# A nanobody against a Roadblock/LC7 domain-containing protein

This site asks a binder to cover exposed hydrophobic side chains while finding partners for the charges and backbone groups scattered among them. The target is a Roadblock/LC7 domain-containing protein from Bacteria candidate phyla, and much of the site consists of loops and the two ends of its chain, where any polar group that gets buried needs a replacement for the water it loses. Every structure and binding outcome here is computed, and none has been measured.

Target sequence: MNGQFSTITFTDAQIAKLEKFLNDFYTQTNVIWSILITNSGHLLVQRGFTNSFDVLTIAALTCNIFNSTMELAHIIGERNFSELFQEGSRVSLYYTALDGNYLLVSLFDDRTIPGVVKVASGEFSKNVKNILRKI

Starting nanobody (VHH): EVQLVESGGGVVQPGGSLRLSCAASGFTLGFYSMYWYRQAAGIERELIASIDSFGDTEYVDSVKGRFTISRDNSENTMYLQMNSLRAEDTGLYYCATQLIIGGELMAVWGQGTLVTVSS

Predicted starting complex, target first:
């Protein structure tokens, strides 16, 4: 490709800022864990109790689930689906699209509620917007 | 094939107006943050306006109140309405976005459209 495309990478300082904001989110919400991933399933940062989980497989699966909702939005003429909530009997997953390229996925149980996770996810999105807006 | 194509540039007198277009192909424009940059001769490209996937807009102070970014998702096209143009607005105008292409996060640029503001 000529000058129309260039690779984007994050510096150690940028990753540290993302980690700080994810730590604030985690502390604020009491989620079990959260991950920030790209639309290709690449893990950028994670926080929380992930030891008993295959986080890389979860990132790939959740990325694919959300990509399907974006395809559905296109077909039905919706501008954008920004959130997805999967409610389970013991645990739930909350997805927040920060952009078409980035996804925050949080696993939580009854120590918090979807409304708290939703509001905090919106705040996280605002806080990281300029870091993720790499051109 | 992913592509951004700007159009609508031209020569205009100070105080005049132009509307720039950025047609996107190969992806759905409305899912992504989109950007307008401009580049005057001998200067680095500067971000002047952005619109996110929710429709929230931001502008650099030098264009605020004069320029309006918008998009039409049905035409997969973004616009920049430029009013009250000044000589210092002269430059190449680019649209840009971020996309994952081949598993890599990429900055994607159009070729640019020239705006000349001269008396």

Residues are numbered sequentially along each chain, without an antibody numbering scheme. Each mutant is made from and compared with the template, the best design so far.

At the start, binder residues 105 to 109 run alongside target residues 4 to 8, joined by backbone hydrogen bonds. Binder Q98 reaches between target N101 and the target's C-terminal end. CDR1 lies near target M70, H74 and D99, while CDR2 offers acidic side chains to target K129 and R133.

## CDR1 and CDR3 at the target surface

The first mutant carries F to R at position 31, Q to S at position 98 and E to R at position 104. Predicted binding is unchanged, so the starting design remains the template. In CDR1, F31 lies against target M70, A73, H74, R79 and N80, whereas arginine keeps M70 and forms a salt bridge with target E71. In CDR3, the short S98 hydrogen bonds to target N101 but loses glutamine's reach to L132 and K134, and R104 finds no steady partner. The gains and losses may offset each other.

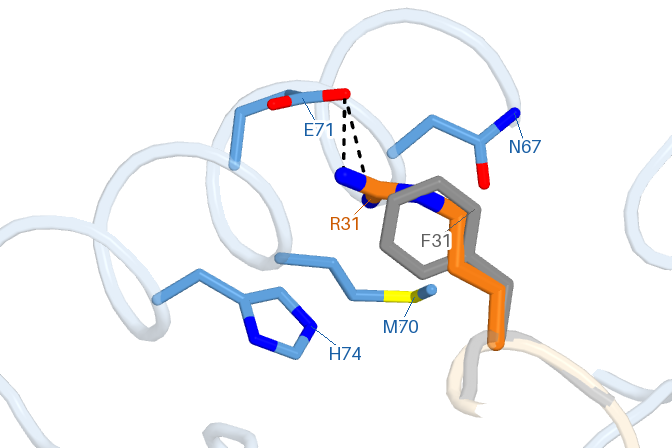
F to R at position 31 near target M70, E71 and H74, with the old binder laid onto the new pose, the old side chain gray, the new one orange and target residues blue. Dashes in these pictures mark polar contacts in a single prediction; the description keeps to bonds found in a majority of the models.

With F to W at position 31 alone, predicted binding stays about the same. The larger ring rests on target M70, E71 and H74, giving up the contacts with A73, R79 and N80 and the backbone bond to G100. Binder D52 also loses its salt bridge to target K129, while binder F54 gains packing. One arrangement seems about as good as the other, and the template keeps phenylalanine.

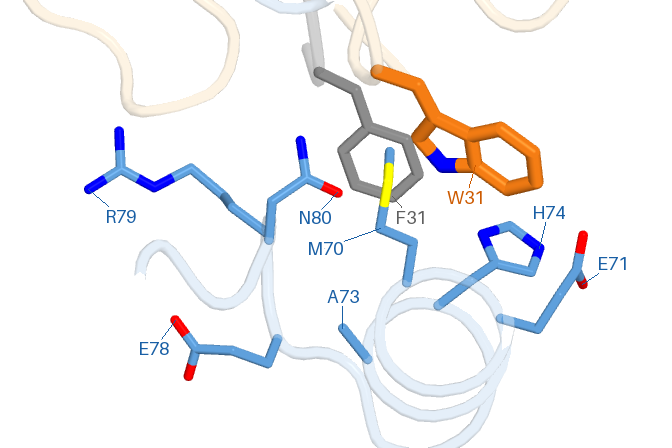
F to W at position 31, with target M70, E71, H74, R79 and N80.

Next comes E to V at position 104, and predicted binding is improved. Glutamate at this CDR3 position only grazes target T7, whereas valine packs against it. A small branched hydrocarbon suits the methyl group of threonine, and removing a poorly paired charge may also make this edge easier to bury. V104 enters the template.

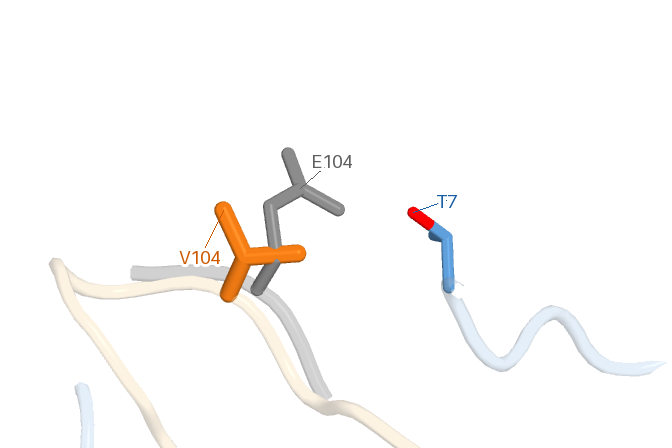
E to V at position 104 beside target T7.

Pairing F to R at position 31 with Q to K at position 98 leaves predicted binding unchanged. R31 now hydrogen bonds to target H74. K98 keeps glutamine's hydrogen bonds to target Y102 and L132 and adds a salt bridge with target D99. However, the pose shifts and binder L105 loses its backbone bond to target I8, which may cancel the value of the new charge pair. Neither substitution is kept.

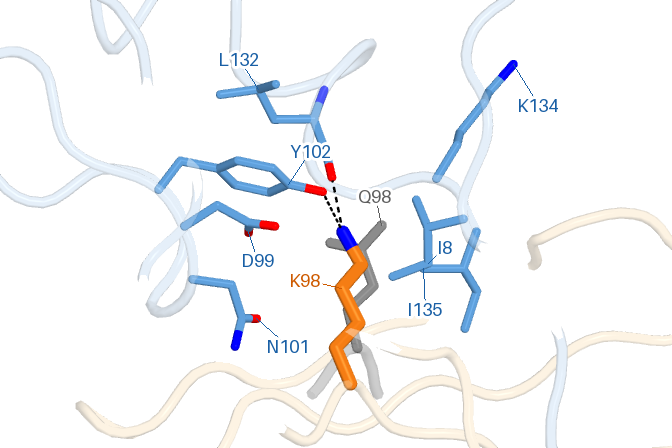
Q to K at position 98 among target I8, D99, N101, Y102 and L132.

## CDR2 and the flanks of CDR3

When F to R at position 31 comes with E to N at position 58, predicted binding is reduced, and the template stands. R31 again pairs with target E71. In CDR2, E58 forms salt bridges with target K129 and R133, but the shorter, neutral asparagine scarcely reaches R133. Since R31 is tolerated in two other mutants, the lost bridges are the likelier cause, although N58 is not tested alone.

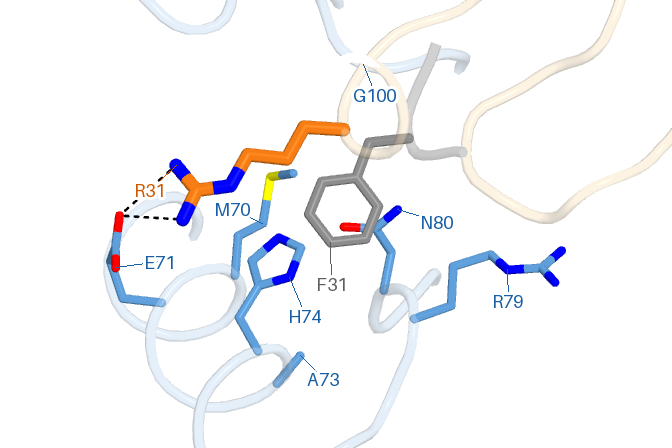
F to R at position 31, with target M70, E71, H74 and G100.

T to Y at position 97 and L to N at position 99 together reduce predicted binding, and both are dropped. These CDR3 positions have little direct contact with the target. Threonine and tyrosine alike only brush target I135, and N99 loses leucine's faint touch on target N101. Elsewhere, binder L105 leaves target F10 and binder W109 gains a hydrogen bond to target S6. The contacts do not clearly explain the result, which may reflect how these residues support the loop.

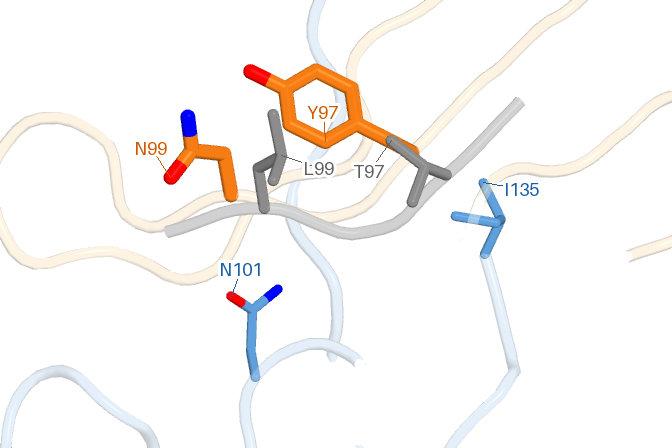
T to Y at position 97 and L to N at position 99, near target N101 and I135.

The next mutant combines F to P at position 54, E to A at position 58 and A to D at position 107. Predicted binding is greatly reduced, and the mutant is set aside. It has no reliable pose, so only the template's contacts offer clues. There, F54 rests on target S82, E58 pairs with target K129 and R133, and A107 sits against target I8 and I135. Proline could distort CDR2, alanine cannot form salt bridges, and aspartate would put a charge between two isoleucines. Any of these could contribute.

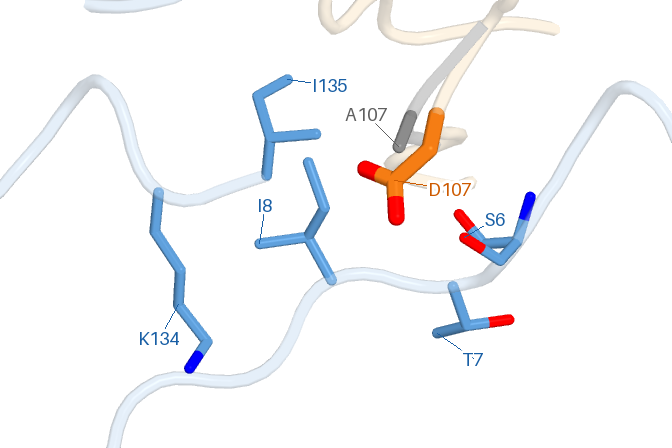
A to D at position 107, with the mutant laid onto the earlier design's pose beside target S6, I8 and I135.

## The surface facing target D99 and R133

S to R at position 33 makes no real difference to predicted binding. The CDR1 serine hydrogen bonds to target D99, and arginine turns this into a salt bridge. It also brings its charge close to target R133, which loses its hydrogen bond to binder S50. Attraction and repulsion plausibly balance, and S33 stays.

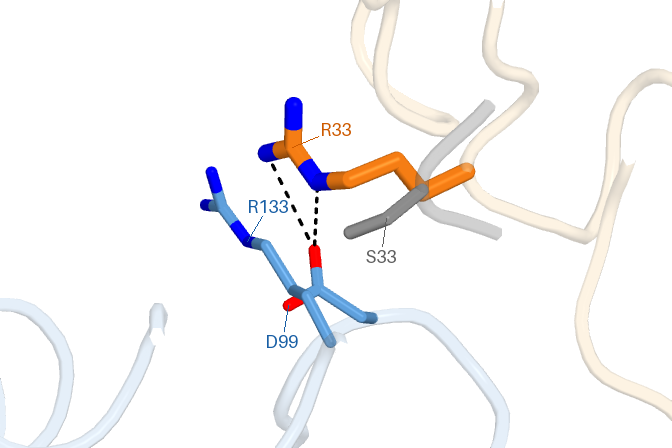
S to R at position 33 with target D99 and R133.

For Y to E at position 35 with V to M at position 108, predicted binding is sharply reduced. In the template, Y35 lies against target R133 and I135, and V108 against target F5. The mutant cannot be placed with confidence and is discarded. Glutamate would remove an aromatic surface and put an acid near target D99, but the longer methionine in CDR3 may share the blame.

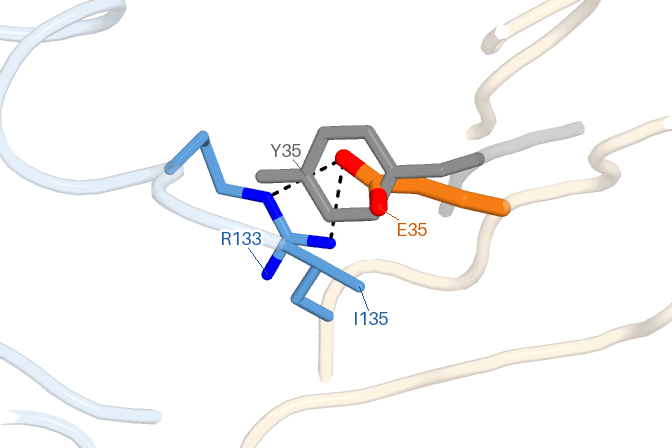
Y to E at position 35 with target R133 and I135.

Y to D at position 35, joined by S to W at position 50, reduces predicted binding and is not carried forward. D35 hardly reaches target R133 and I135. In CDR2, W50 lies against R133 in place of serine's hydrogen bond, and binder E58 loses its salt bridge to the same arginine. Both mutants with an acid at position 35 fare poorly, which suggests that negative charge is unwelcome there, though neither isolates it.

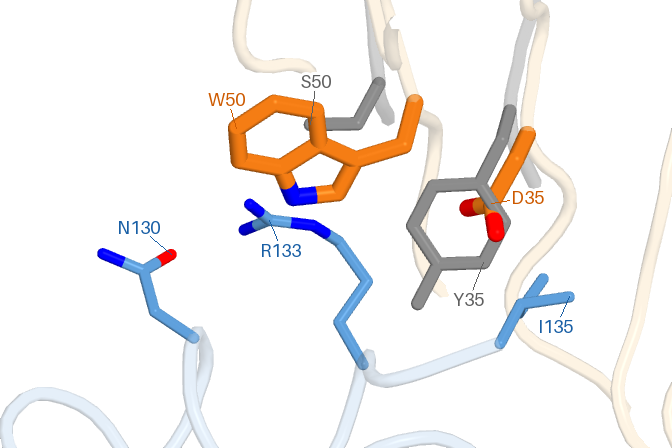
Y to D at position 35 and S to W at position 50, near target N130, R133 and I135.

## The pocket around target I8 and Y102, and the neighboring loops

Predicted binding for F to Y at position 31, Q to K at position 98 and I to S at position 100 is unchanged. Y31 rests on target H74 and K98 again bridges to target D99, while S100 gives up most of isoleucine's contact with target S40. Binder Y35 and Y37 gain hydrogen bonds, but binder L105 loses its backbone bond to target I8 and its packing on F10. This looks like an even exchange, and the template is retained.

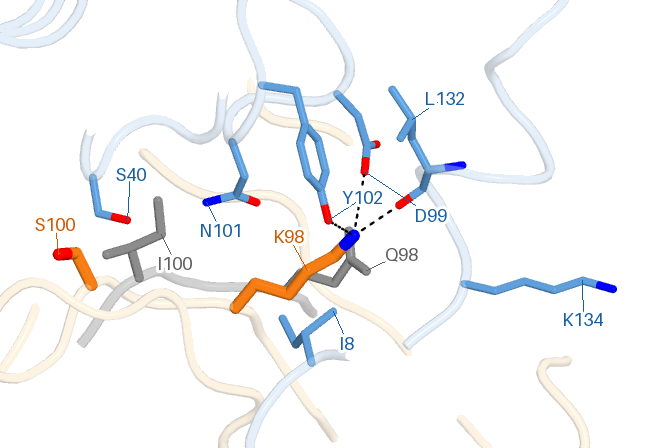
Q to K at position 98 and I to S at position 100, with target I8, S40, D99 and Y102.

The single substitution L to F at position 105 reduces predicted binding. Leucine sits among target I8, F10, N101 and Y102. Phenylalanine keeps the backbone bond to I8 and most of these neighbors, exchanging N101 for T38. So small a change in contacts does not account for the loss, but the pocket may fit a branched side chain better than a large, flat ring. L105 is kept.

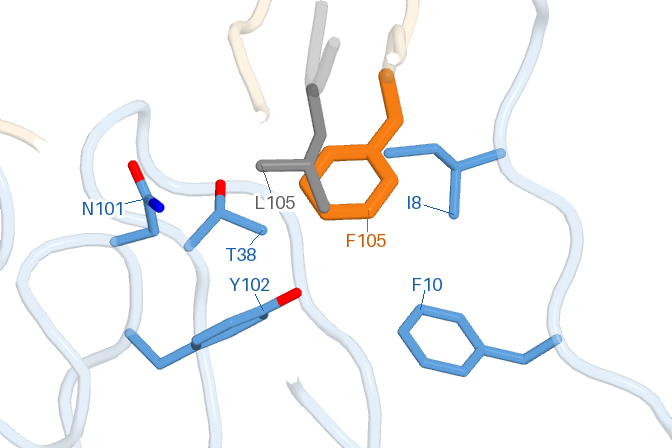
L to F at position 105 among target I8, F10, T38, N101 and Y102.

With S to Y at position 53 and A to Q at position 107, predicted binding is greatly reduced, and neither is adopted. No dependable pose emerges. In the template, S53 of CDR2 lightly touches target N80 and D99, and A107 bonds to the backbone of target S6 with its methyl group against I8 and I135. Either larger side chain could crowd the interface. Both mutants that replace A107 lose a confident pose, hinting at limited room there, though each has other substitutions.

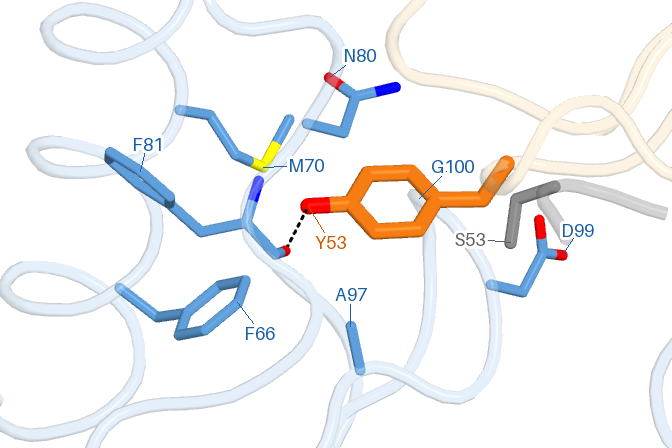
S to Y at position 53, with target M70, N80, F81 and D99.

F to W at position 31 is now combined with Q to K at position 98, and predicted binding is improved. W31 lies against target H74 in place of phenylalanine's contacts with M70 and G100. K98 adds the salt bridge to target D99 while preserving hydrogen bonds to Y102 and the backbones of both L132 and K134. Framework residue Y37 gains a bond to the backbone of target I135, although binder L105 loses its bond to target I8.

Neither substitution earns the credit alone, since W31 by itself and K98 with other partners make no difference. The earlier K98 mutants lack the bond to target K134, so this combination may satisfy the lysine's charged tip more fully. Both substitutions join V104 in the template.

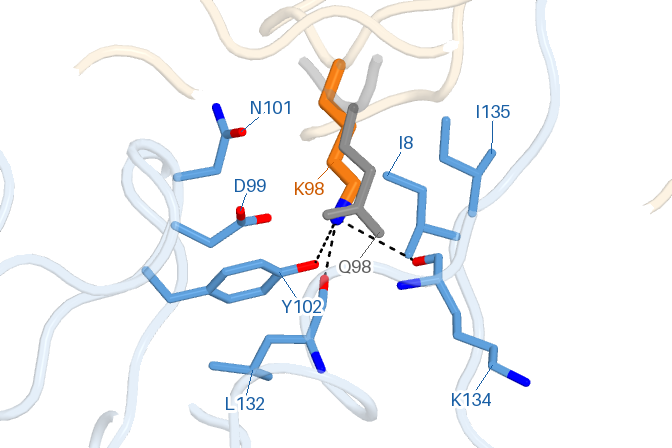
Q to K at position 98, surrounded by target D99, N101, Y102, L132 and K134.

## The charged patch and the rim

A mutant with Y to R at position 35, S to Y at position 50 and E to D at position 58 has improved predicted binding. R35 replaces tyrosine's hydrogen bond to target D99 with a salt bridge, bonds to the backbone of target R133 and still touches I135. Where S50 hydrogen bonds to R133, Y50 lies against it and directs a hydrogen bond to D99. The shorter D58 keeps the salt bridge with R133 but loses the one with target K129.

The group appears to complement the patch, giving each of these two opposite target charges, D99 and R133, a suitable partner. That reading also fits the poor showing of acids at position 35. The individual contributions cannot be separated, and all three substitutions are carried forward.

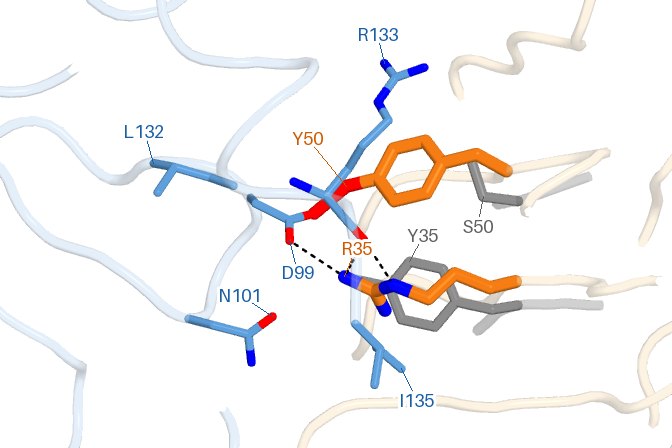
Y to R at position 35 and S to Y at position 50, with target D99, R133 and I135.

After I to T at position 100, predicted binding is essentially unchanged. This CDR3 isoleucine leans on target N39 and S40, whereas threonine hydrogen bonds to N39. The polar target loop seems to accept either kind of contact, and the template keeps I100.

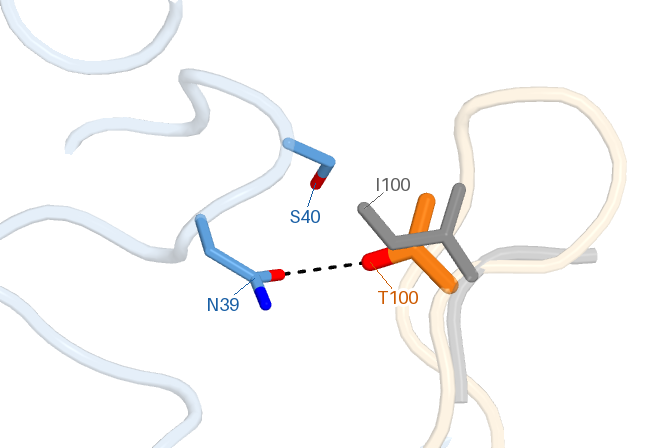
I to T at position 100 beside target N39 and S40.

F to K at position 54 leaves predicted binding unchanged and is not adopted. The CDR2 phenylalanine touches target N80 and S82, while lysine makes no lasting contact. That packing therefore seems to contribute little.

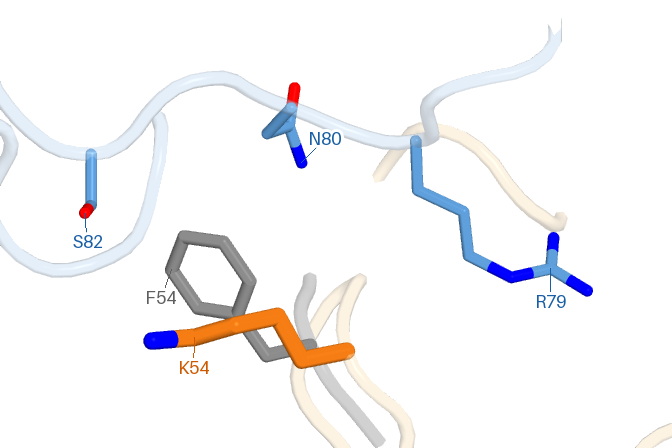
F to K at position 54 near target R79, N80 and S82.

## The whole interface

The best design overall carries W31, R35, Y50, D58, K98 and V104. Its predicted binding is greatly improved over the start, and its interface is modelled with moderate confidence.

Final nanobody: EVQLVESGGGVVQPGGSLRLSCAASGFTLGWYSMRWYRQAAGIERELIAYIDSFGDTDYVDSVKGRFTISRDNSENTMYLQMNSLRAEDTGLYYCATKLIIGGVLMAVWGQGTLVTVSS

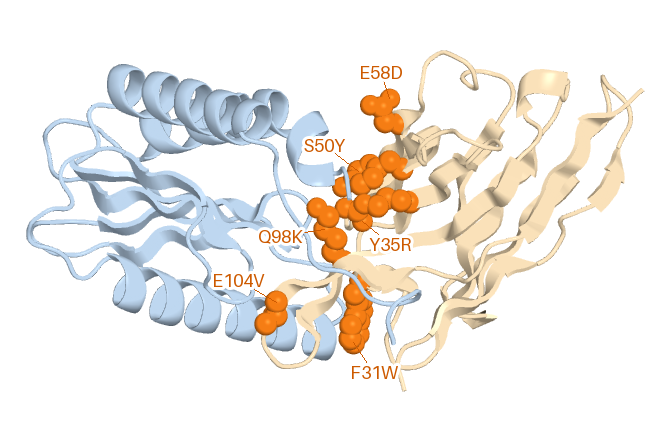
The whole final complex, with the target pale blue, the binder pale orange and the side chains that differ from the start as orange spheres.

The predictions favor a binder that lays CDR3 along the target's N-terminal segment. Binder A107 and W109 supply backbone hydrogen bonds, while I101, M106 and V108 cover target F5. Single substitutions support valine over glutamate at position 104 and leucine over phenylalanine at position 105.

Around target D99 and the C-terminal end, the predictions favor long, positive side chains at binder positions 35 and 98, tyrosine at 50 and an acid at 58, although this evidence comes from combined substitutions. In the final model, R35 holds the salt bridge to target D99, K98 bonds to target Y102 and nearby backbone, and D58 pairs with target R133. Binder positions 31, 54 and 100 are more tolerant, with tryptophan at 31 favored alongside K98.

The same predictions argue, again from combined substitutions, against an acid at binder position 35, a neutral residue at 58 and a larger or charged residue at 107. They also favor leaving T97 and L99 in place, even though those binder residues hardly touch the target.